Swaps in a minibinder against a DUF2190 family protein

The target is a DUF2190 family protein from Pseudomonadota.

Target sequence: MSADTPRIYELGDLNQLTVAAGVTVYEGAFVFALKADGTAVVASPAISTHAFAGIAVQGATAGNKVTLKDRGKVQMPVTGASAASVGAIVYASADDTLTLTASTNVPVGTISRHVSSTTCIVEFRATAERDTAIA

Starting binder sequence: SESEAVFKFILQTNKNLIKQAEDLYKEKGEKALEEIHKQMNDFFKMVKKLIKEANLTKKDKEEFFKINEEYKKKYPELYKGFDYEKYKKEIQ

All structures and binding outcomes here are computed predictions, not laboratory measurements.

1. Q: Is there any predicted binding penalty from V47A in the binder's helix 2 together with F65L in helix 3? A: Yes, there is a penalty. Both swaps shrink hydrophobic side chains, but neither the starting binder nor this variant can be placed reliably on the target, so contacts cannot explain the loss. The starting sequence remains the working design.

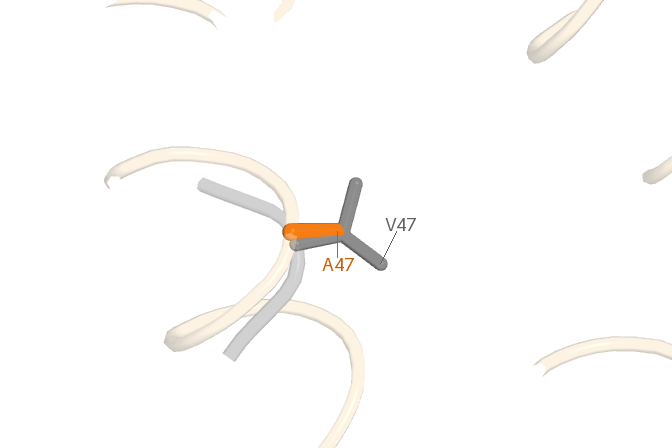
V47A has no target residue near enough to draw; close-ups show the old side chain in gray, the new one in orange and target residues in blue. These views use one predicted model apiece and draw its polar contacts as dashes; a bond that most other predictions lack is treated as absent in the text.

2. Q: True or false: relative to the working design, E2D in helix 1 with A32G in helix 2 is predicted to favor binding? A: True. The binder now has a credible placement, in which D2 rests against target S48 and hydrogen bonds to both its side chain and its backbone. Binder G32 makes no lasting contact. The shorter acidic side chain may suit the serine, though neither swap is tested alone. Both enter the working design.

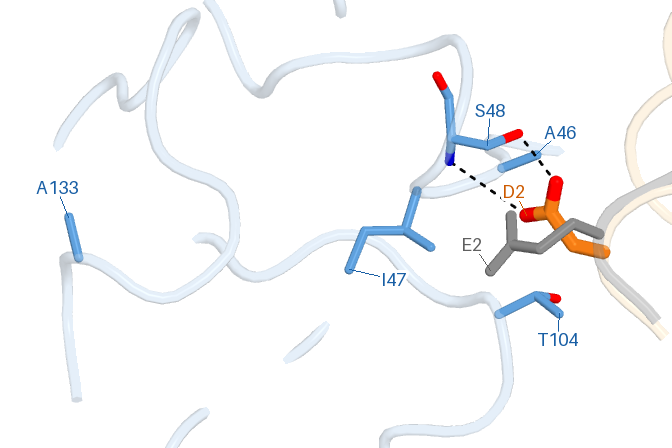
E2D is shown with target A46, I47, S48 and T104.

3. Q: Going by the prediction, would you keep or drop the variant with Q20E in helix 1 and Q39S in helix 2? A: Drop it; predicted binding suffers badly. Binder Q20 lies against target G22 and hydrogen bonds to target T24, while binder Q39 meets target A21. The variant has no dependable placement. The new charge, the shorter reach of serine or both could be responsible, and the two glutamines stay.

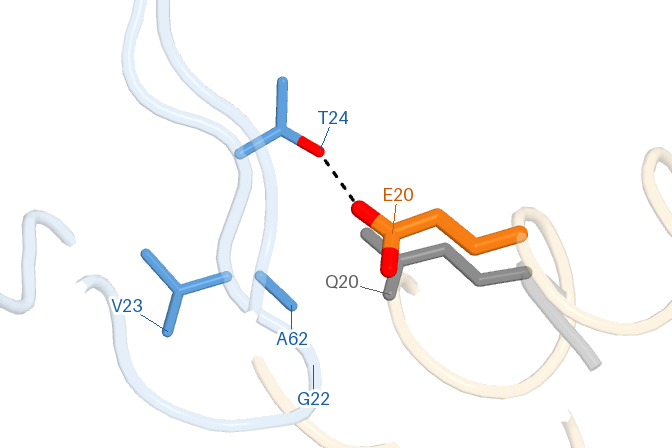
Q20E is shown with target G22, V23, T24 and A62.

4. Q: Tell me if Q20N, in helix 1, compromises modelled binding. A: No, it stays about the same. Asparagine keeps the neutral amide but is one carbon shorter, so it only grazes target T24, giving up the hydrogen bond there and the contact with target G22. This suggests that those interactions of Q20 are dispensable. The working design is unchanged.

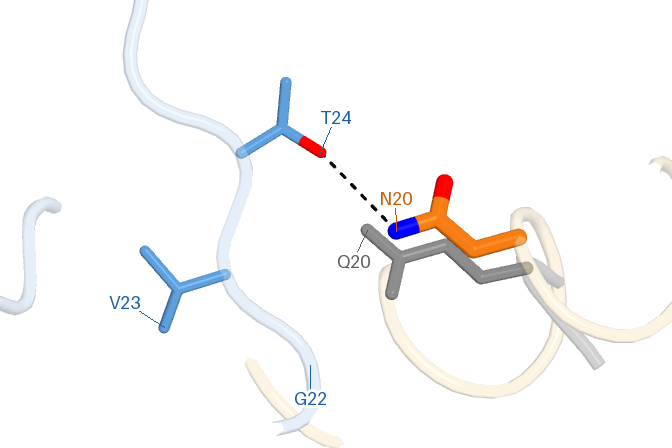
Q20N appears beside target G22, V23 and T24.

5. Q: Tell me whether the K8T variant, altered in helix 1, gains or loses predicted affinity. A: It loses predicted affinity. Binder K8 leans on target S44, and with threonine the binder's position becomes uncertain. A short, branched side chain may fail to reach the serine, and threonine is also less favorable in a helix. K8 stays.

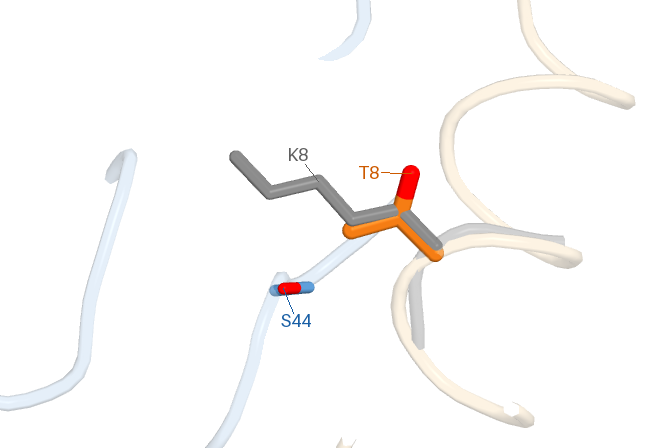
K8T is shown with target S44.

6. Q: Is any binding penalty expected from F9S in helix 1 combined with D42W and M46V in helix 2? A: Yes, a large one is predicted. Binder F9 nestles against target L34, V41, A43 and H50, binder M46 also covers target L34, and binder D42 only brushes target A21. The variant cannot be placed with confidence. Stripping two large nonpolar side chains from a mostly hydrophobic patch is a plausible cause, although the bulky tryptophan may contribute. None of the swaps is kept.

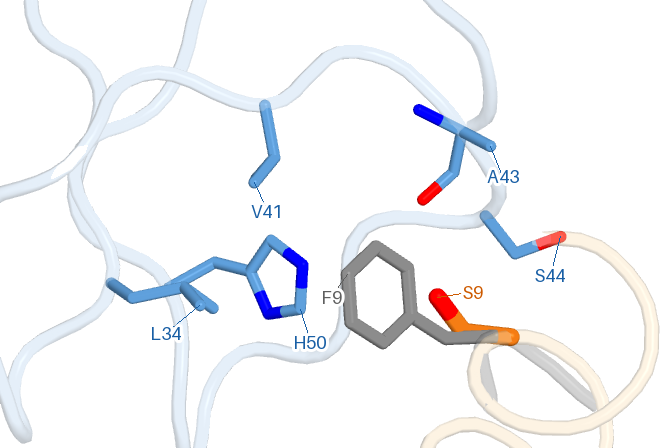
F9S, with the variant laid onto the earlier design's pose, is shown with target L34, V41, A43 and H50.

7. Q: True or false: relative to the working design, E53M in helix 2 would favor computed binding? A: True. Binder E53 touches only target A36, whereas M53 spreads across target K35, A36 and T49. A flexible, uncharged side chain probably suits the methyl groups of alanine and threonine and the hydrocarbon stem of lysine. E53M joins the working design.

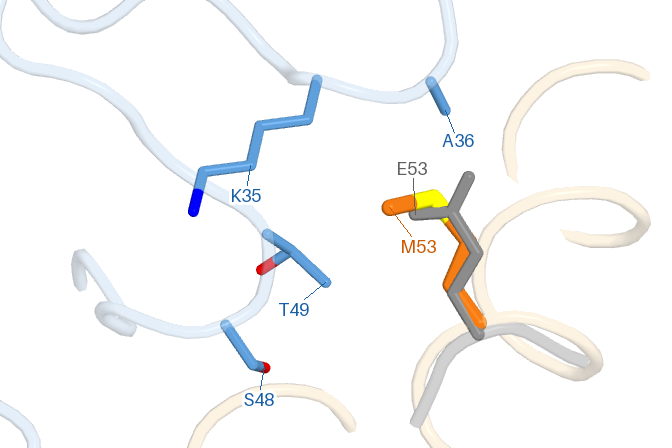
E53M appears among target K35, A36, S48 and T49.

8. Q: Would you keep or drop the variant with T13V in helix 1? A: Keep it; predicted binding improves. Binder T13 contacts target G22, and V13 keeps that contact while adding target V23. Valine replaces a hydroxyl with a methyl at nearly the same size, which likely matches this nonpolar spot better. The contact of binder K8 with target S44, which has lapsed in the working design, also returns. T13V is carried forward.

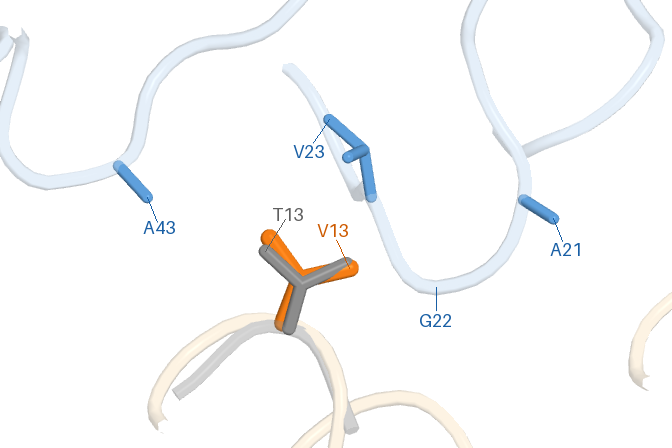
T13V is shown with target A21, G22, V23 and A43.

9. Q: Tell me if F9G in helix 1 with Q39G in helix 2 compromises predicted binding. A: Yes, severely. The swaps remove the ring that sits against target L34, V41 and H50 and the side chain that meets target A21, and no reliable placement remains. Glycine can also loosen helices, so lost packing and a less stable fold may both matter. The working design stands.

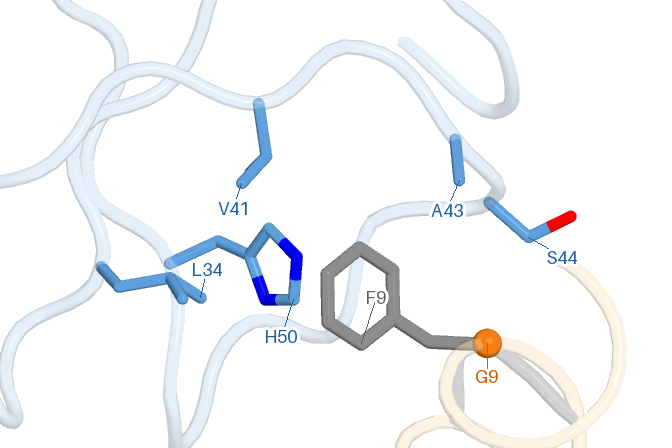
F9G, with the variant laid onto the earlier design's pose, appears with target L34, V41 and H50.

10. Q: Tell me whether the K45R variant, altered in helix 2, gains or loses affinity in the prediction. A: Neither; predicted affinity is about unchanged. Neither lysine nor arginine holds a contact with the target from this position, and the positive charge is preserved, so the interface probably sees little difference. The working design retains K45.

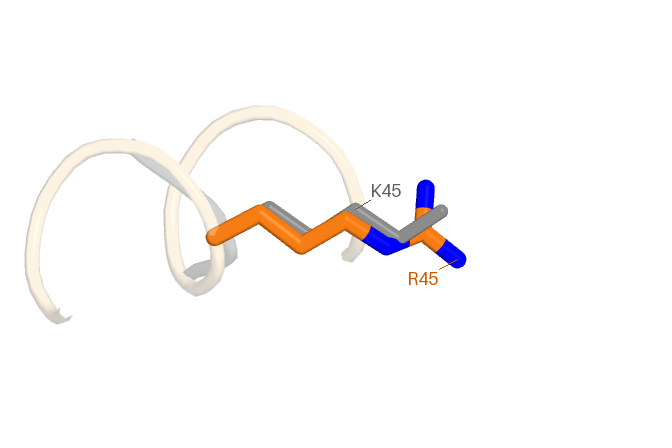
K45R is shown with no target residue close enough to draw.

11. Q: Is there any computed binding penalty from L50A in helix 2? A: Yes, a heavy one. Binder L50 presses against target T49, while alanine makes no persistent contact with the target. This single swap shows that the leucine matters to the prediction, probably because its length bridges the gap to the target, and perhaps also because it braces neighboring binder side chains. L50 stays.

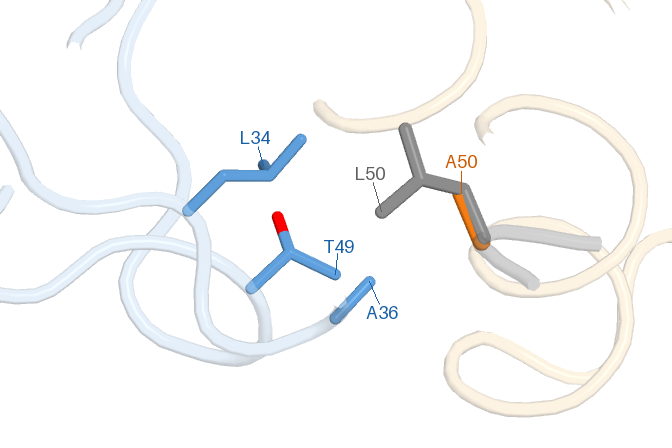
L50A is shown with target L34, A36 and T49.

12. Q: True or false: relative to the working design, V6A, F9L and Q12K, all in helix 1, would favor binding? A: False; they are predicted to disfavor it strongly. At binder position 6, packing against target T49 fades to a graze. Binder L9 touches target L34 and A43 but misses target V41 and H50, which the ring reaches. Binder K12 lies against target A43 without glutamine's hydrogen bonds to the side chain and backbone of target S44. Elsewhere, binder L50 shifts from target T49 to target L34 and A36, binder K8 leaves target S44, and binder D2 loses its bond to the backbone of target S48. With so much disturbed, no single swap can be blamed, and all are dropped.

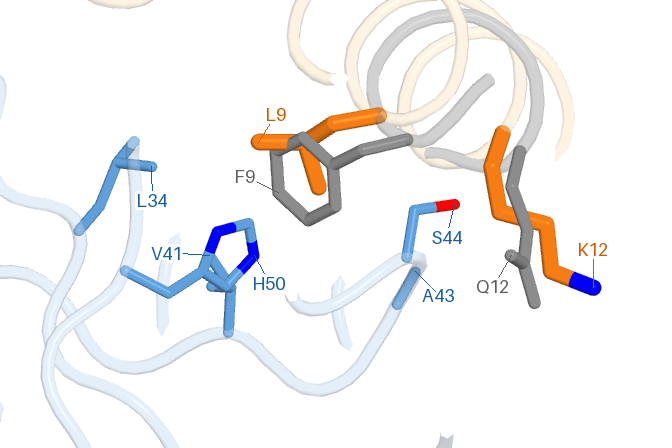
F9L and Q12K appear with target L34, V41, A43, S44 and H50.

13. Q: Would you keep or drop the variant with F9Y and Q20E, both in helix 1? A: Drop it; modelled binding suffers greatly, and the binder's placement becomes uncertain. Tyrosine adds a hydroxyl to the ring that meets target L34, V41 and H50, where a polar group may fit poorly. Glutamate puts a charge on the side chain that meets target G22 and T24. Q20E also features in the large loss of trial 3, which casts suspicion on it without isolating it.

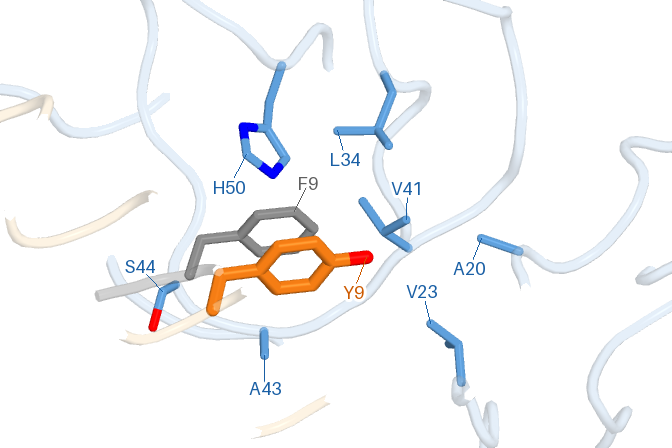
F9Y is shown with target V23, L34, V41, A43 and H50.

14. Q: Tell me if D2N with V6D, both near the start of helix 1, compromises predicted binding. A: Yes, it is badly compromised. Binder D2 hydrogen bonds to target S48 and binder V6 rests on target T49, but the variant has no trustworthy placement. Burying a charge in place of valine could be costly, and neutralizing position 2 could weaken its hydrogen bonds. Neither swap is kept.

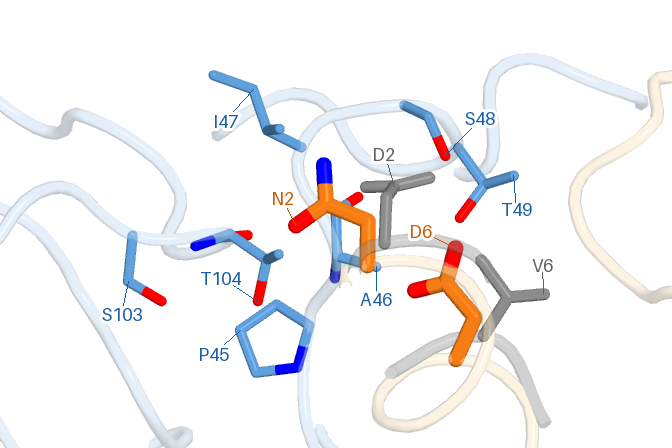
V6D and D2N, with the variant laid onto the earlier design's pose, are shown with target A46, S48, T49 and T104.

15. Q: Tell me whether the variant with Q39V and K49S, both in helix 2, gains or loses expected affinity. A: It loses a great deal of predicted affinity. Binder Q39 sits against target A21, whereas V39 only skims target A21 and G22. Likewise, binder K49 lies on target A36, which S49 hardly reaches. Side-chain length seems useful at one or both sites, though valine and serine may also weaken the helix. The working design is unchanged.

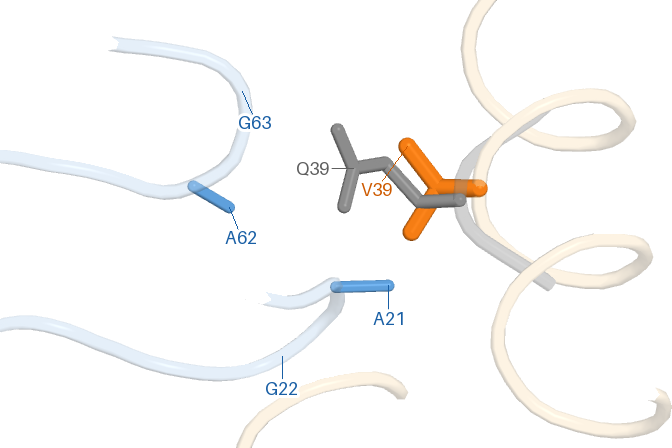
Q39V appears with target A21, G22, A62 and G63.

16. Q: Is any binding penalty predicted from N16D in helix 1 with F43L in helix 2? A: Yes, there is a penalty. Before and after, binder position 16 only brushes target G22, and position 43 only brushes target A21. Elsewhere, binder L17 gains contact with target A21, and binder Q20 and Q39 gain hydrogen bonds to the backbone of target G22. Against that, binder D2 loses its bond to the backbone of target S48, binder Q12 loses its bond to the side chain of target S44, and binder V13 leaves target V23. These mixed changes do not clearly explain the result. Both swaps are dropped.

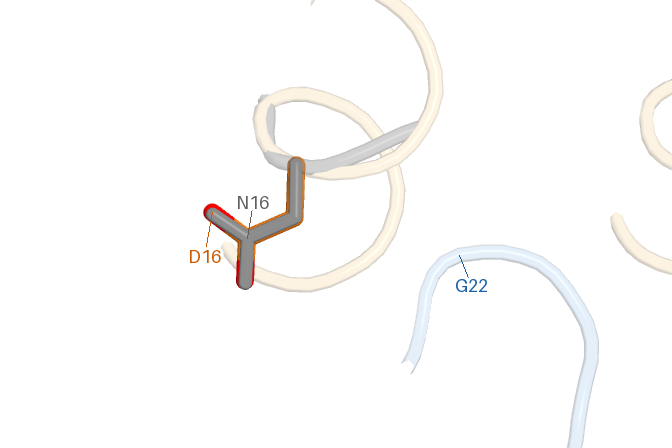
N16D is shown with target G22.

17. Q: True or false: relative to the working design, Q20V in helix 1 with K61R and F65L in helix 3 is predicted to favor binding? A: True. Binder V20 only grazes target T24, giving up glutamine's hydrogen bond there and its contact with target G22. Binder N16 now hydrogen bonds to target T24, and both it and binder Q39 bond to the backbone of target G22, although binder D2 loses its bond to the backbone of target S48. The smaller valine may make room for N16. Positions 61 and 65 hold no target contact before or after, but they could act through the fold, so the credit cannot be assigned. All three swaps enter the working design.

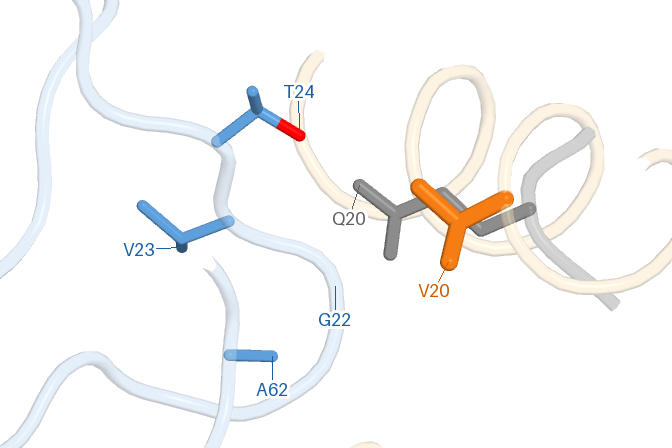
Q20V is shown with target G22, V23, T24 and A62.

18. Q: Would you keep or drop the variant with M53F in helix 2? A: Drop it; predicted binding suffers sharply. Binder M53 contacts target A36 and T49, and F53 keeps both while adding target K35. Binder F9 also gains target A43, but binder Q39 loses target A21 and binder K49 loses target A36. The contacts alone do not account for so large a loss. The rigid ring may shift helix 2 where flexible methionine adapts to the surface. M53 stays.

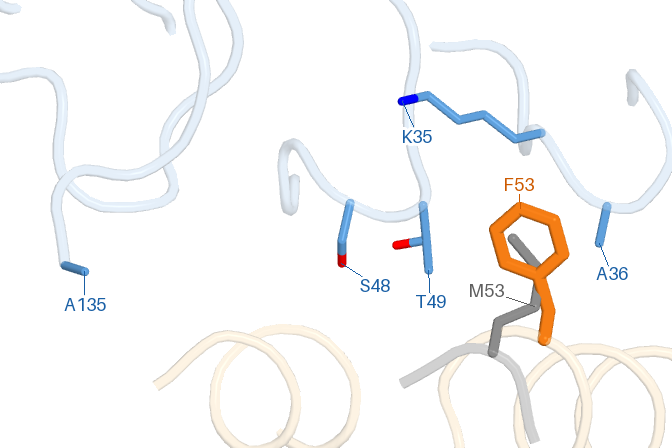
M53F appears among target K35, A36, S48 and T49.

The best design overall is the working design from trial 17, carrying E2D, T13V, Q20V, A32G, E53M, K61R and F65L. It is predicted to bind far better than the start, with a confidently modelled interface.

Final binder sequence: SDSEAVFKFILQVNKNLIKVAEDLYKEKGEKGLEEIHKQMNDFFKMVKKLIKMANLTKKDREEFLKINEEYKKKYPELYKGFDYEKYKKEIQ

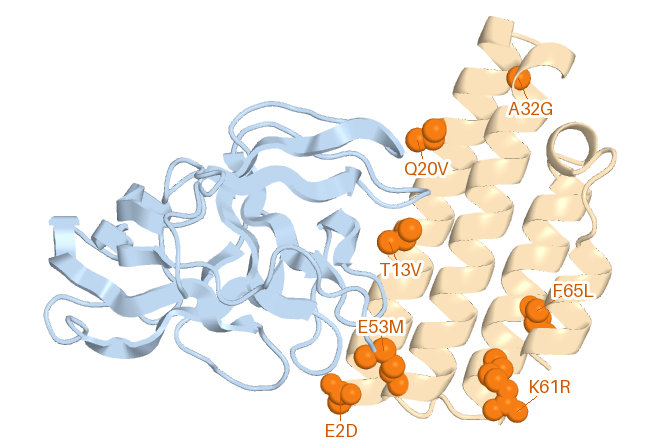
The whole final complex shows the target in pale blue and the binder in pale orange, with side chains that differ from the start as orange spheres.

The predictions favor a binder that presents well-fitted nonpolar side chains from helices 1 and 2. Binder F9 covers target L34, V41 and H50, with binder M46 also on target L34. Every variant that replaces F9 fares far worse, though each carries other swaps. Binder V6, L50 and M53 gather around target T49, and binder K49 and M53 cover target A36. Binder V13 meets target G22 and V23, with binder L17 also on target G22. Single swaps give the firmest preferences: valine over threonine at 13, leucine over alanine at 50, methionine over glutamate or phenylalanine at 53, and lysine over threonine at 8, beside target S44.

Around this packing, the predictions favor hydrogen-bonding side chains: binder D2 for target S48, binder Q12 for target S44, binder N16 for target T24, and binder N16 and Q39 for the backbone of target G22. Position 20 tolerates a smaller neutral residue. The predictions argue against trimming positions 8 or 50 and against phenylalanine at 53. Less certainly, because the swaps come in groups, they also argue against shortening positions 9, 39, 46 or 49 and against a negative charge at 6, 16 or 20.